Student: The target is a tail fiber assembly protein from Aeromonas veronii: MGIYFSAHEMGFFSSELYEQATMPADVKPVTQQDYLRLLDGMSQGHHLGADDQGEPMLLPPTTATTEQLAGIAKAEQSTRLREAADAIAPLLYLETTNQLSDTETMMLANWRQYTVEVSRANQQPGWPSTISWPVKPG

The starting binder, our first template, is this minibinder: SKEEKEELKKKLKKLFKKALKEFRKENGIKKLSKEDEEKLFEKFLRFINPETISSEEGVFDFTFFFLIIFLLN

Computed backbone of the complex, before any changes:
Amino acid sequence: MGIYFSAHEMGFFSSELYEQATMPADVKPVTQQDYLRLLDGMSQGHHLGADDQGEPMLLPPTTATTEQLAGIAKAEQSTRLREAADAIAPLLYLETTNQLSDTETMMLANWRQYTVEVSRANQQPGWPSTISWPVKPG
Amino acid sequence: SKEEKEELKKKLKKLFKKALKEFRKENGIKKLSKEDEEKLFEKFLRFINPETISSEEGVFDFTFFFLIIFLLN
């Protein structure tokens, strides 16, 4: 009973989930302590590699490249901007026809401020790694 | 046994599907095709050590797993 690592597949195989005969031929046993150490390192940004002997090792945190993190942040930004645009559209119509209530006037202003803050998220010092998203109105 | 392994995989698949749905909703990610979901589940099985989950820690951090997978892809 144990956990095994395959350098060829770059992954782990647990004997609780896989029959030994179905595992890649190059598997090597990994102690539970080493498995937990490897998992912890990957959670902190290191990535899984293999040494010359086919043993698992942590490679330096190369990333989520800045590019990968930026992609995730831009997707979040886009989602928030789309949500804001959907909320603003009916309020904008009421504004241009002078039909806003006092409550709707406040909500439109809040969404506009939110939109500006989200649109400028890429200017935050922590972009793209640590982003302070504004609180949604309403 | 082989039967026990398949039963454990079924339990893990239920947990995985629930966690994937929550992660997708939180991050604005579209629903995956059945094929892509199965492929992702196979990757999950190659990261997990069920002995660690059941005996010591309680709950595997699916958010961590999905971040690794989506960041690497």

Tutor: All structures and binding effects here are model predictions, so experiments might show something different.

Student: What happens in the first trial, p.Leu8Asn + p.Arg46Val + p.Asn49Leu + p.Glu51Tyr?

Tutor: The variant is less likely to bind, by the model. In the template, Leu8 rests on target Leu17, Arg46 forms a salt bridge with target Glu9, and Asn49 lies against target Ile3 and Tyr35. Valine cannot keep that bridge, but the variant has no reliable placement, so its new contacts are unknown.

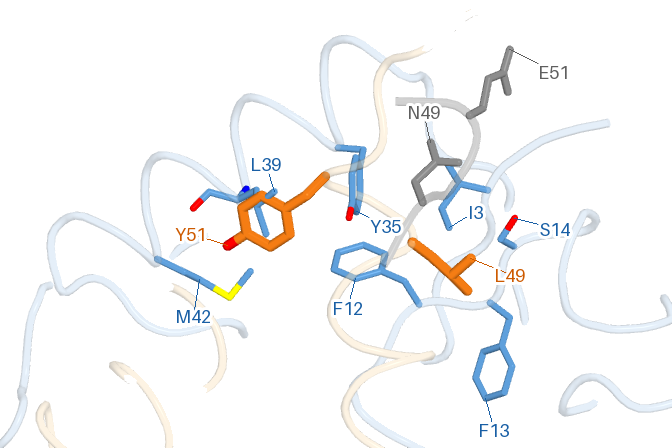
Overlay of p.Glu51Tyr and p.Asn49Leu near target Ile3, Phe12 and Tyr35, with old side chains gray, new ones orange and target residues blue. In every panel, a dashed line is a polar contact in that particular model; the description keeps to bonds found in a majority of the models.

Student: How about p.Leu12Lys + p.Glu56His + p.Leu71Tyr?

Tutor: These changes are predicted to be deleterious. Binder Leu12 covers target Leu17, and Leu71 touches target Ile72, while Glu56 has no regular partner. A charge beside Leu17 may be unwelcome, though the pose is too uncertain to check.

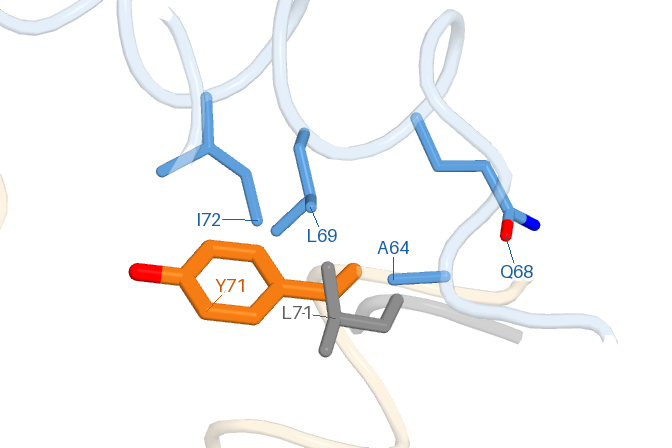
Overlay of p.Leu71Tyr near target Gln68, Leu69 and Ile72.

Student: And p.Arg46Lys + p.Ile48Phe + p.Glu51Ile + p.Thr52Ser?

Tutor: We expect a weaker binder. Lysine keeps the positive charge at 46, and isoleucine removes a negative charge near target Glu16, both reasonable on paper. Binder Ile48 and Thr52 only graze the target. The old contacts do not explain the result, and the new ones are unresolved.

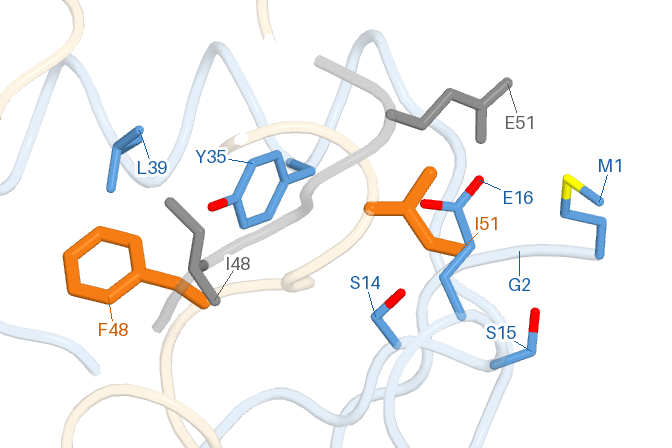
Overlay of p.Glu51Ile and p.Ile48Phe near target Ser14, Glu16 and Tyr35.

Student: What does p.Lys5Val + p.Leu45Asp + p.Leu71His + p.Leu72Tyr do?

Tutor: It is predicted to be damaging. Lys5, in the binder's first helix, hydrogen-bonds to the backbone of target Ser15 and pairs with target Glu19; valine can do neither. Aspartate also replaces a leucine lying on target Leu17. Either could matter, but no dependable complex emerges.

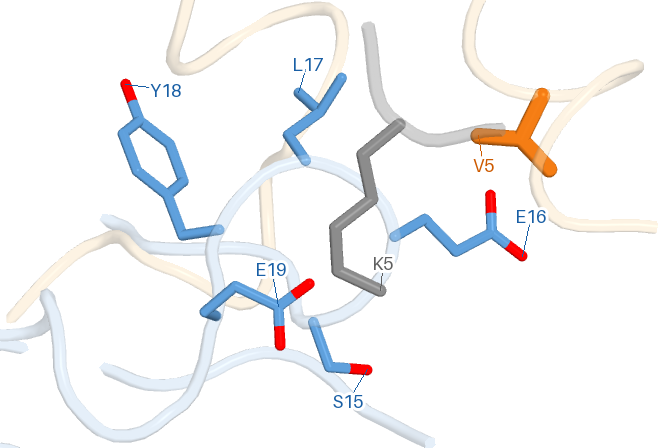
Overlay of p.Lys5Val beside the target loop from Ser15 to Glu19.

Student: What about p.Leu8Phe + p.Glu26Met + p.Leu45Phe?

Tutor: By the model, binding becomes less likely. Both binder leucines touch target Leu17, whereas Glu26 has no lasting contact. Phenylalanine is also hydrophobic, but its rigid ring might crowd the site. That is a guess, since the variant's position is uncertain.

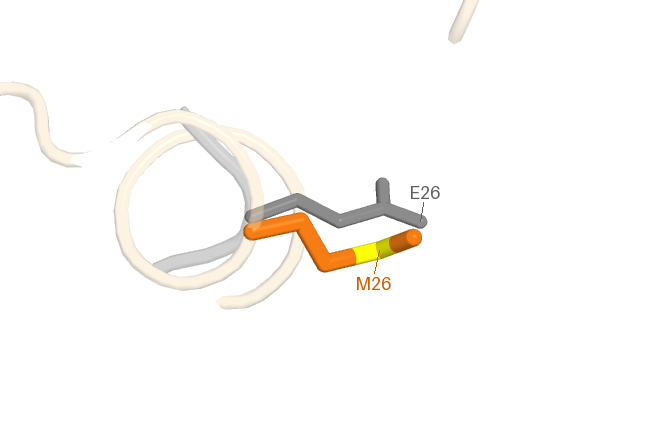
Overlay of p.Glu26Met, with no target residue near enough to draw.

Student: How does p.Lys9Leu + p.Leu45Lys + p.Leu71Val fare?

Tutor: It is expected to be a weaker binder. Binder Lys9 donates a hydrogen bond to the backbone of target Leu17, which leucine's side chain cannot do, and position 45 gains a charge beside that same residue. With no trustworthy pose, these remain possible causes.

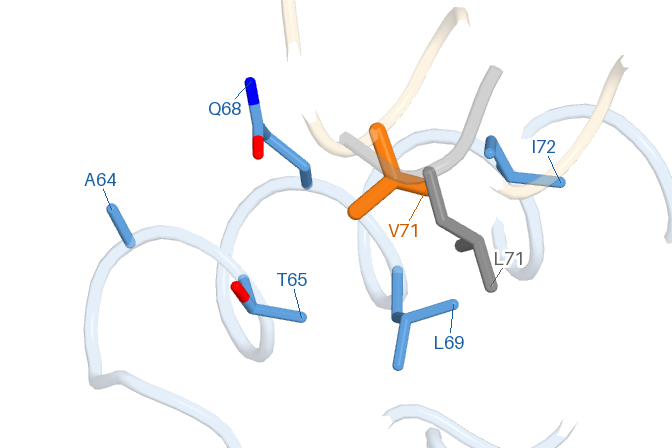
Close-up of p.Leu71Val near target Gln68, Leu69 and Ile72.

Student: Take p.Lys5Asn + p.Leu45Phe + p.Glu51Ile + p.Leu72His.

Tutor: The set is predicted to be deleterious. Asparagine is shorter than binder Lys5 and uncharged, so it cannot retain the salt bridge to target Glu19. The model cannot place this variant firmly, and the other changes may contribute.

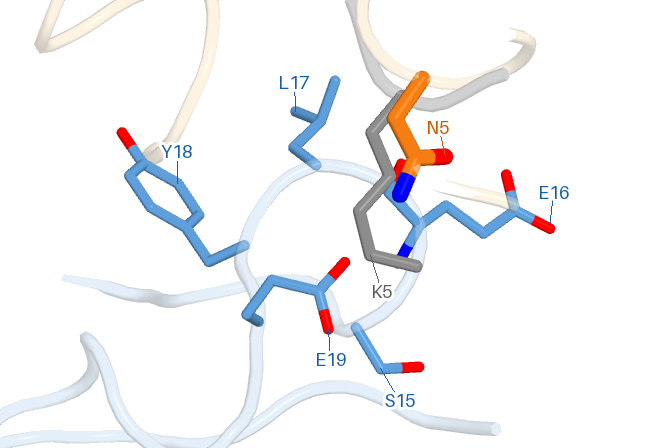
Overlay of p.Lys5Asn near target Ser15, Glu16 and Glu19.

Student: And p.Lys5Arg + p.Ile48Phe + p.Pro50Leu + p.Phe64Ser?

Tutor: This variant is less likely to bind, by the model. In the template, Pro50 sits against target Glu16 and Leu17, and Phe64 covers target Leu39, Met42 and Ser43. Losing proline's stiffness or the ring's hydrophobic surface could be costly, but how the variant docks is unclear.

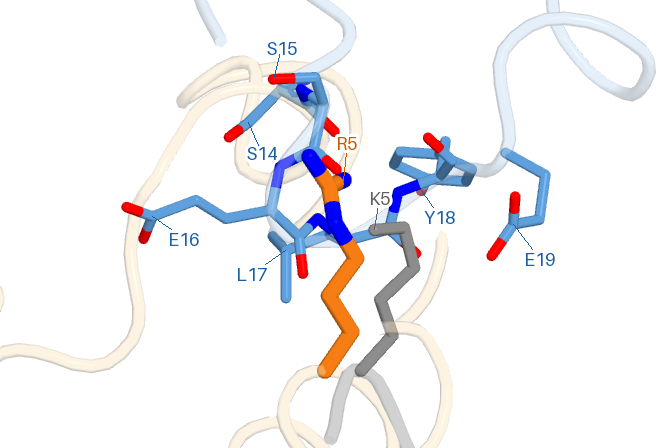
Overlay of p.Lys5Arg along target Ser14 to Glu19.

Student: What comes of p.Lys5Arg + p.Lys9Gln + p.Pro50Arg + p.Leu71Gln?

Tutor: Together they are predicted to be damaging, so the starting design remains the template. Arginine and glutamine can donate hydrogen bonds as binder Lys5 and Lys9 do, but with different geometry, and positions 50 and 71 turn polar. Without a credible pose, I cannot identify the cause.

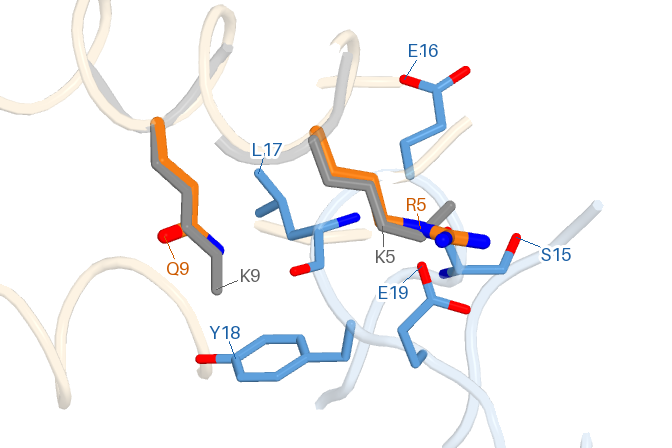
Overlay of p.Lys5Arg and p.Lys9Gln beside target Ser15 to Glu19.

Student: What does p.Ile69Tyr do?

Tutor: It is predicted to be strongly beneficial, and the variant becomes the template. Ile69, in the binder's third helix, has no consistent target contact. Tyrosine lays its ring on target Met42 and hydrogen-bonds to the backbone of target Leu48. Combining a hydrophobic ring with a polar tip probably anchors the helix. Binder Phe47, Thr52 and Phe65 also gain contacts with target Gly11, Leu36 and Leu39, respectively.

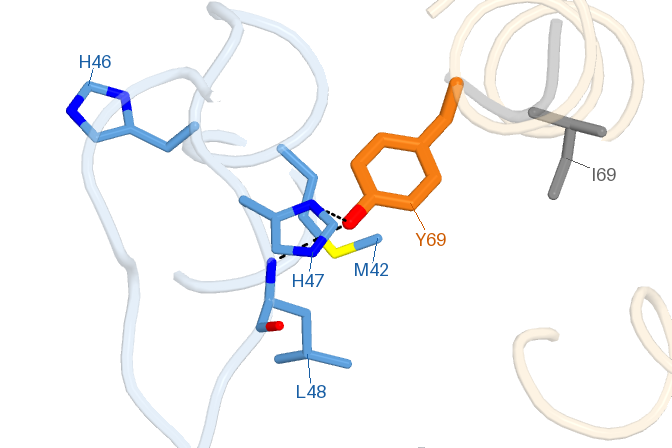
Overlay of p.Ile69Tyr near target Met42, His47 and Leu48.

Student: How about p.Glu51Ser?

Tutor: The result is expected to be a much weaker binder. In this template, loop residue Glu51 sits near the like-charged target Glu16, but also presses against it and hydrogen-bonds to target Gln32. Serine leaves only a backbone hydrogen bond to Glu16, and binder Phe47 loses contact with target Gly11, Phe12 and Leu48. The glutamate may help position the loop, which would outweigh any repulsion.

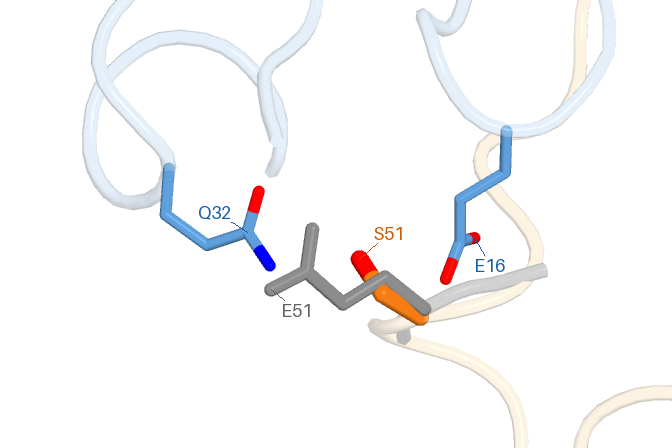
Overlay of p.Glu51Ser near target Glu16 and Gln32.

Student: And p.Ile48Pro + p.Asn49Pro + p.Thr52Gln + p.Ile68Lys?

Tutor: This combination is predicted to be advantageous and is carried forward. Where binder Ile48 only brushed the surface, Pro48 nestles against target Phe12, Ser14 and Tyr35, and its backbone hydrogen-bonds to Tyr35. Pro49 gives up the asparagine's bonds to target Ser14 and Tyr35. Binder Gln52 stays on target Leu36, and Lys68 has no regular partner. The prolines may stiffen the loop in a suitable shape, but the credit belongs to the group.

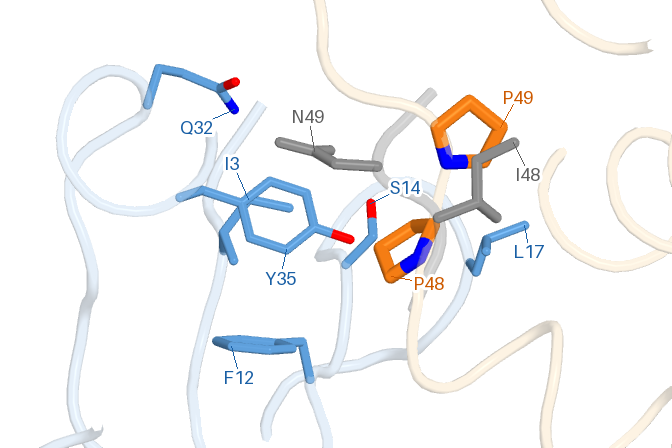
Close-up of p.Ile48Pro and p.Asn49Pro near target Phe12, Ser14 and Tyr35.

Student: What about p.Lys30Glu + p.Asp36Val + p.Phe60Ile?

Tutor: The variant is more likely to bind, by the model, and becomes the template. Unlike the aspartate, Val36 in the binder's second helix contacts target Pro125, a nonpolar ring suited to a hydrophobic partner. Binder Phe70 also reaches target Thr130. Positions 30 and 60 have no stable target contact before or after, though they could act indirectly.

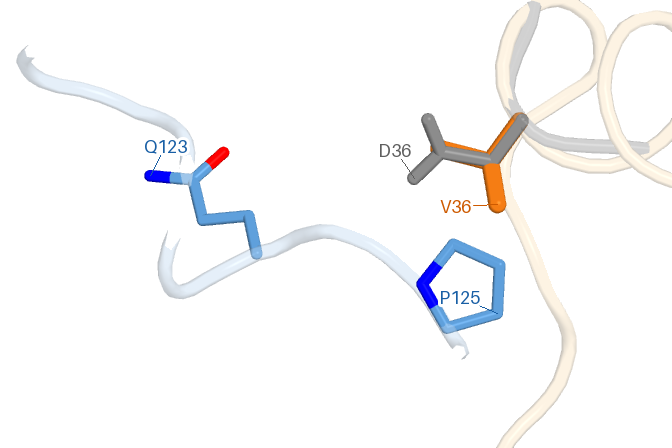
Overlay of p.Asp36Val near target Gln123 and Pro125.

Student: How does p.Lys9Arg + p.Arg46Tyr + p.Pro49Gly fare?

Tutor: It is predicted to be highly damaging. Binder Tyr46 hydrogen-bonds to target Glu9, but lacks arginine's salt bridge and its bond to target Tyr18. Binder Arg9 keeps the backbone bond to target Leu17 without resting on that residue, and Leu12 loses Leu17 too. Glycine may also loosen the loop. The penalty cannot be divided among them.

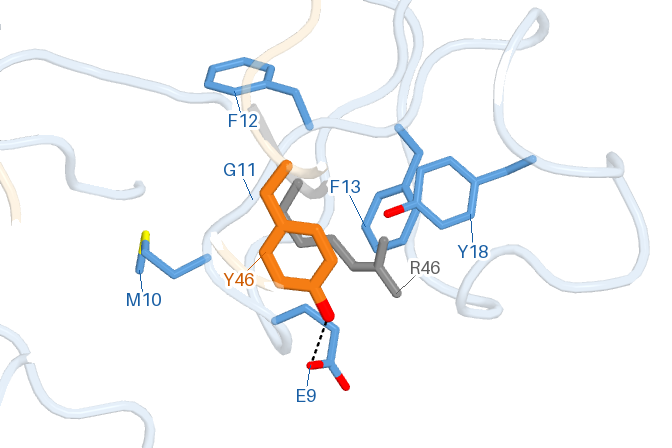
Close-up of p.Arg46Tyr near target Glu9, Phe13 and Tyr18.

Student: And p.Val36Ile?

Tutor: That is predicted to be neutral, so the template keeps valine. Both branched side chains touch target Pro125, and the extra carbon seems to add nothing useful.

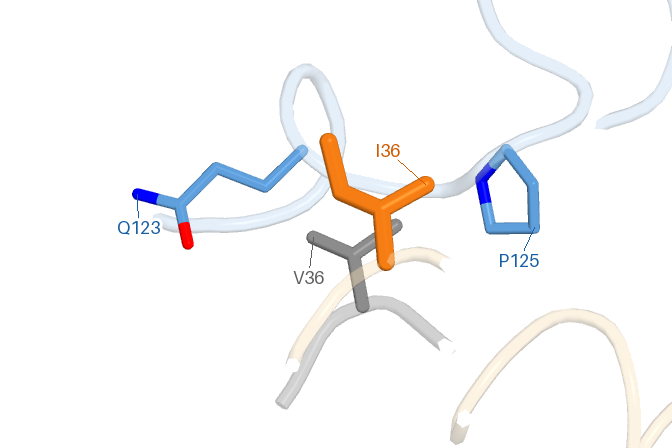
Close-up of p.Val36Ile near target Gln123 and Pro125.

Student: What does p.Arg46Glu do?

Tutor: The change is predicted to be deleterious. Binder Glu46 keeps the backbone pairing with target Phe12 and still lies on target Gly11 and Phe13. However, the bond to target Tyr18 disappears, and the salt bridge to target Glu9 becomes a meeting of like charges. That repulsion is a plausible cause.

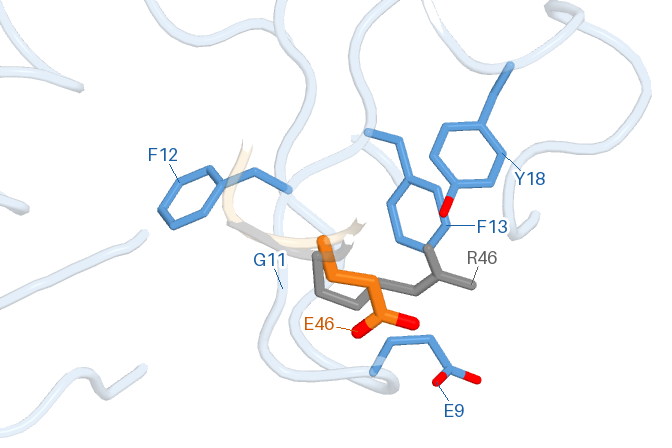
Close-up of p.Arg46Glu near target Glu9, Phe12 and Tyr18.

Student: Consider p.Pro50Leu + p.Phe62Leu + p.Phe65Ile + p.Leu71Lys.

Tutor: This variant is far less likely to bind, by the model. Binder Leu50 gains target Met1, Ile3 and Gln32 but loses Leu39. Binder Leu62 still touches target Leu39, while Ile65 loses Leu39 and Met42, and Lys71 leaves target Pro125. Thinner hydrophobic coverage by the third helix may outweigh the loop's new contacts.

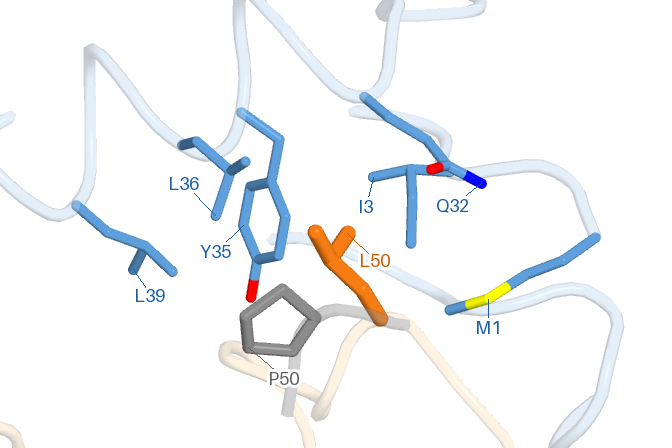
Close-up of p.Pro50Leu near target Ile3, Tyr35, Leu36 and Leu39.

Student: What about p.Lys2Arg + p.Lys9Arg + p.Phe65Val?

Tutor: Expect a weaker binder. Position 2 only skims target Glu19 either way. Binder Arg9 loses the backbone bond to target Leu17, and Val65 keeps target Ser43 but not Leu39 or Met42. The bridge from binder Arg46 to target Glu9 also goes. Again, a smaller residue at 65 uncovers that hydrophobic patch, though it may not be responsible alone.

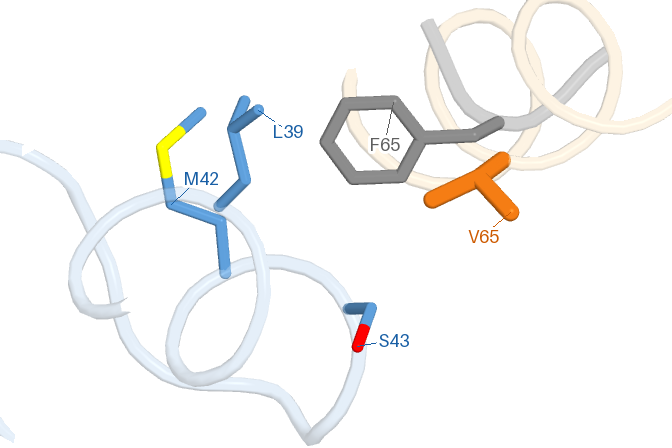
Close-up of p.Phe65Val near target Leu39, Met42 and Ser43.

Student: And p.Arg46Leu + p.Pro49Arg + p.Gln52Lys?

Tutor: These are predicted to be tolerated, with no clear gain, so the template stays. Binder Leu46 loses the bridge to target Glu9 but keeps the backbone pairing with Phe12 and lies against Gly11, Phe13 and Tyr18. Binder Arg49 forms a salt bridge with target Glu16, while Lys52 leaves target Leu36. The Glu9 bridge thus looks dispensable here, perhaps because other contacts compensate.

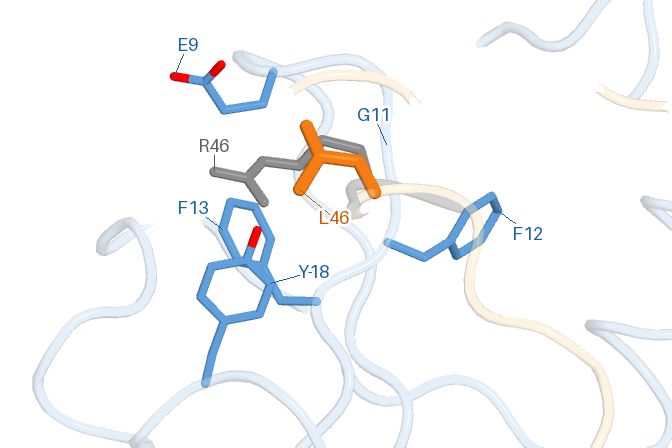
Close-up of p.Arg46Leu near target Glu9, Phe13 and Tyr18.

Student: Which design is best overall?

Tutor: The template carrying p.Lys30Glu + p.Asp36Val + p.Ile48Pro + p.Asn49Pro + p.Thr52Gln + p.Phe60Ile + p.Ile68Lys + p.Ile69Tyr. It is expected to be a much stronger binder than the start, and its interface is modelled with confidence.

Its sequence is: SKEEKEELKKKLKKLFKKALKEFRKENGIEKLSKEVEEKLFEKFLRFPPPEQISSEEGVIDFTFFFLKYFLLN

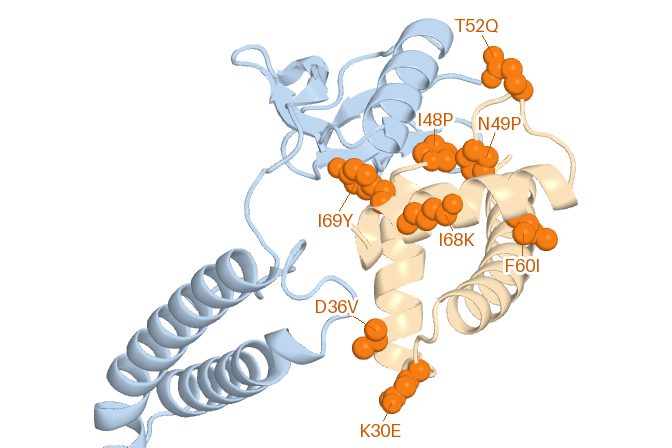
The whole final complex, with the target pale blue, the binder pale orange and side chains that differ from the start as orange spheres.

Student: So what does this target want from a binder?

Tutor: The predictions favor aromatic and hydrophobic cover over target Leu39 and Met42, supplied by binder Phe47, Phe62, Phe65 and Tyr69. Tyr69, which also bonds to the backbone of target Leu48, is the clearest individual gain. In the binder's loop they favor prolines at 48 and 50 against target Tyr35, with glutamate at 51. Position 46 pairs its backbone with target Phe12 and suits arginine, or leucine alongside other changes.

At the edges, the favored design holds the target loop around Leu17 with Lys5 and Lys9 as hydrogen-bond donors and Leu8 and Leu12 as hydrophobic partners. It meets target Pro125 with Leu40, Leu71 and Val36, where isoleucine does about as well.

The predictions argue against a negative charge at binder position 46 and against trimming Glu51 to serine. More tentatively, since these changes come only in groups, they disfavor shrinking Phe65, replacing Pro50 or Lys9, and putting charged side chains in place of the leucines facing target Leu17 and Pro125.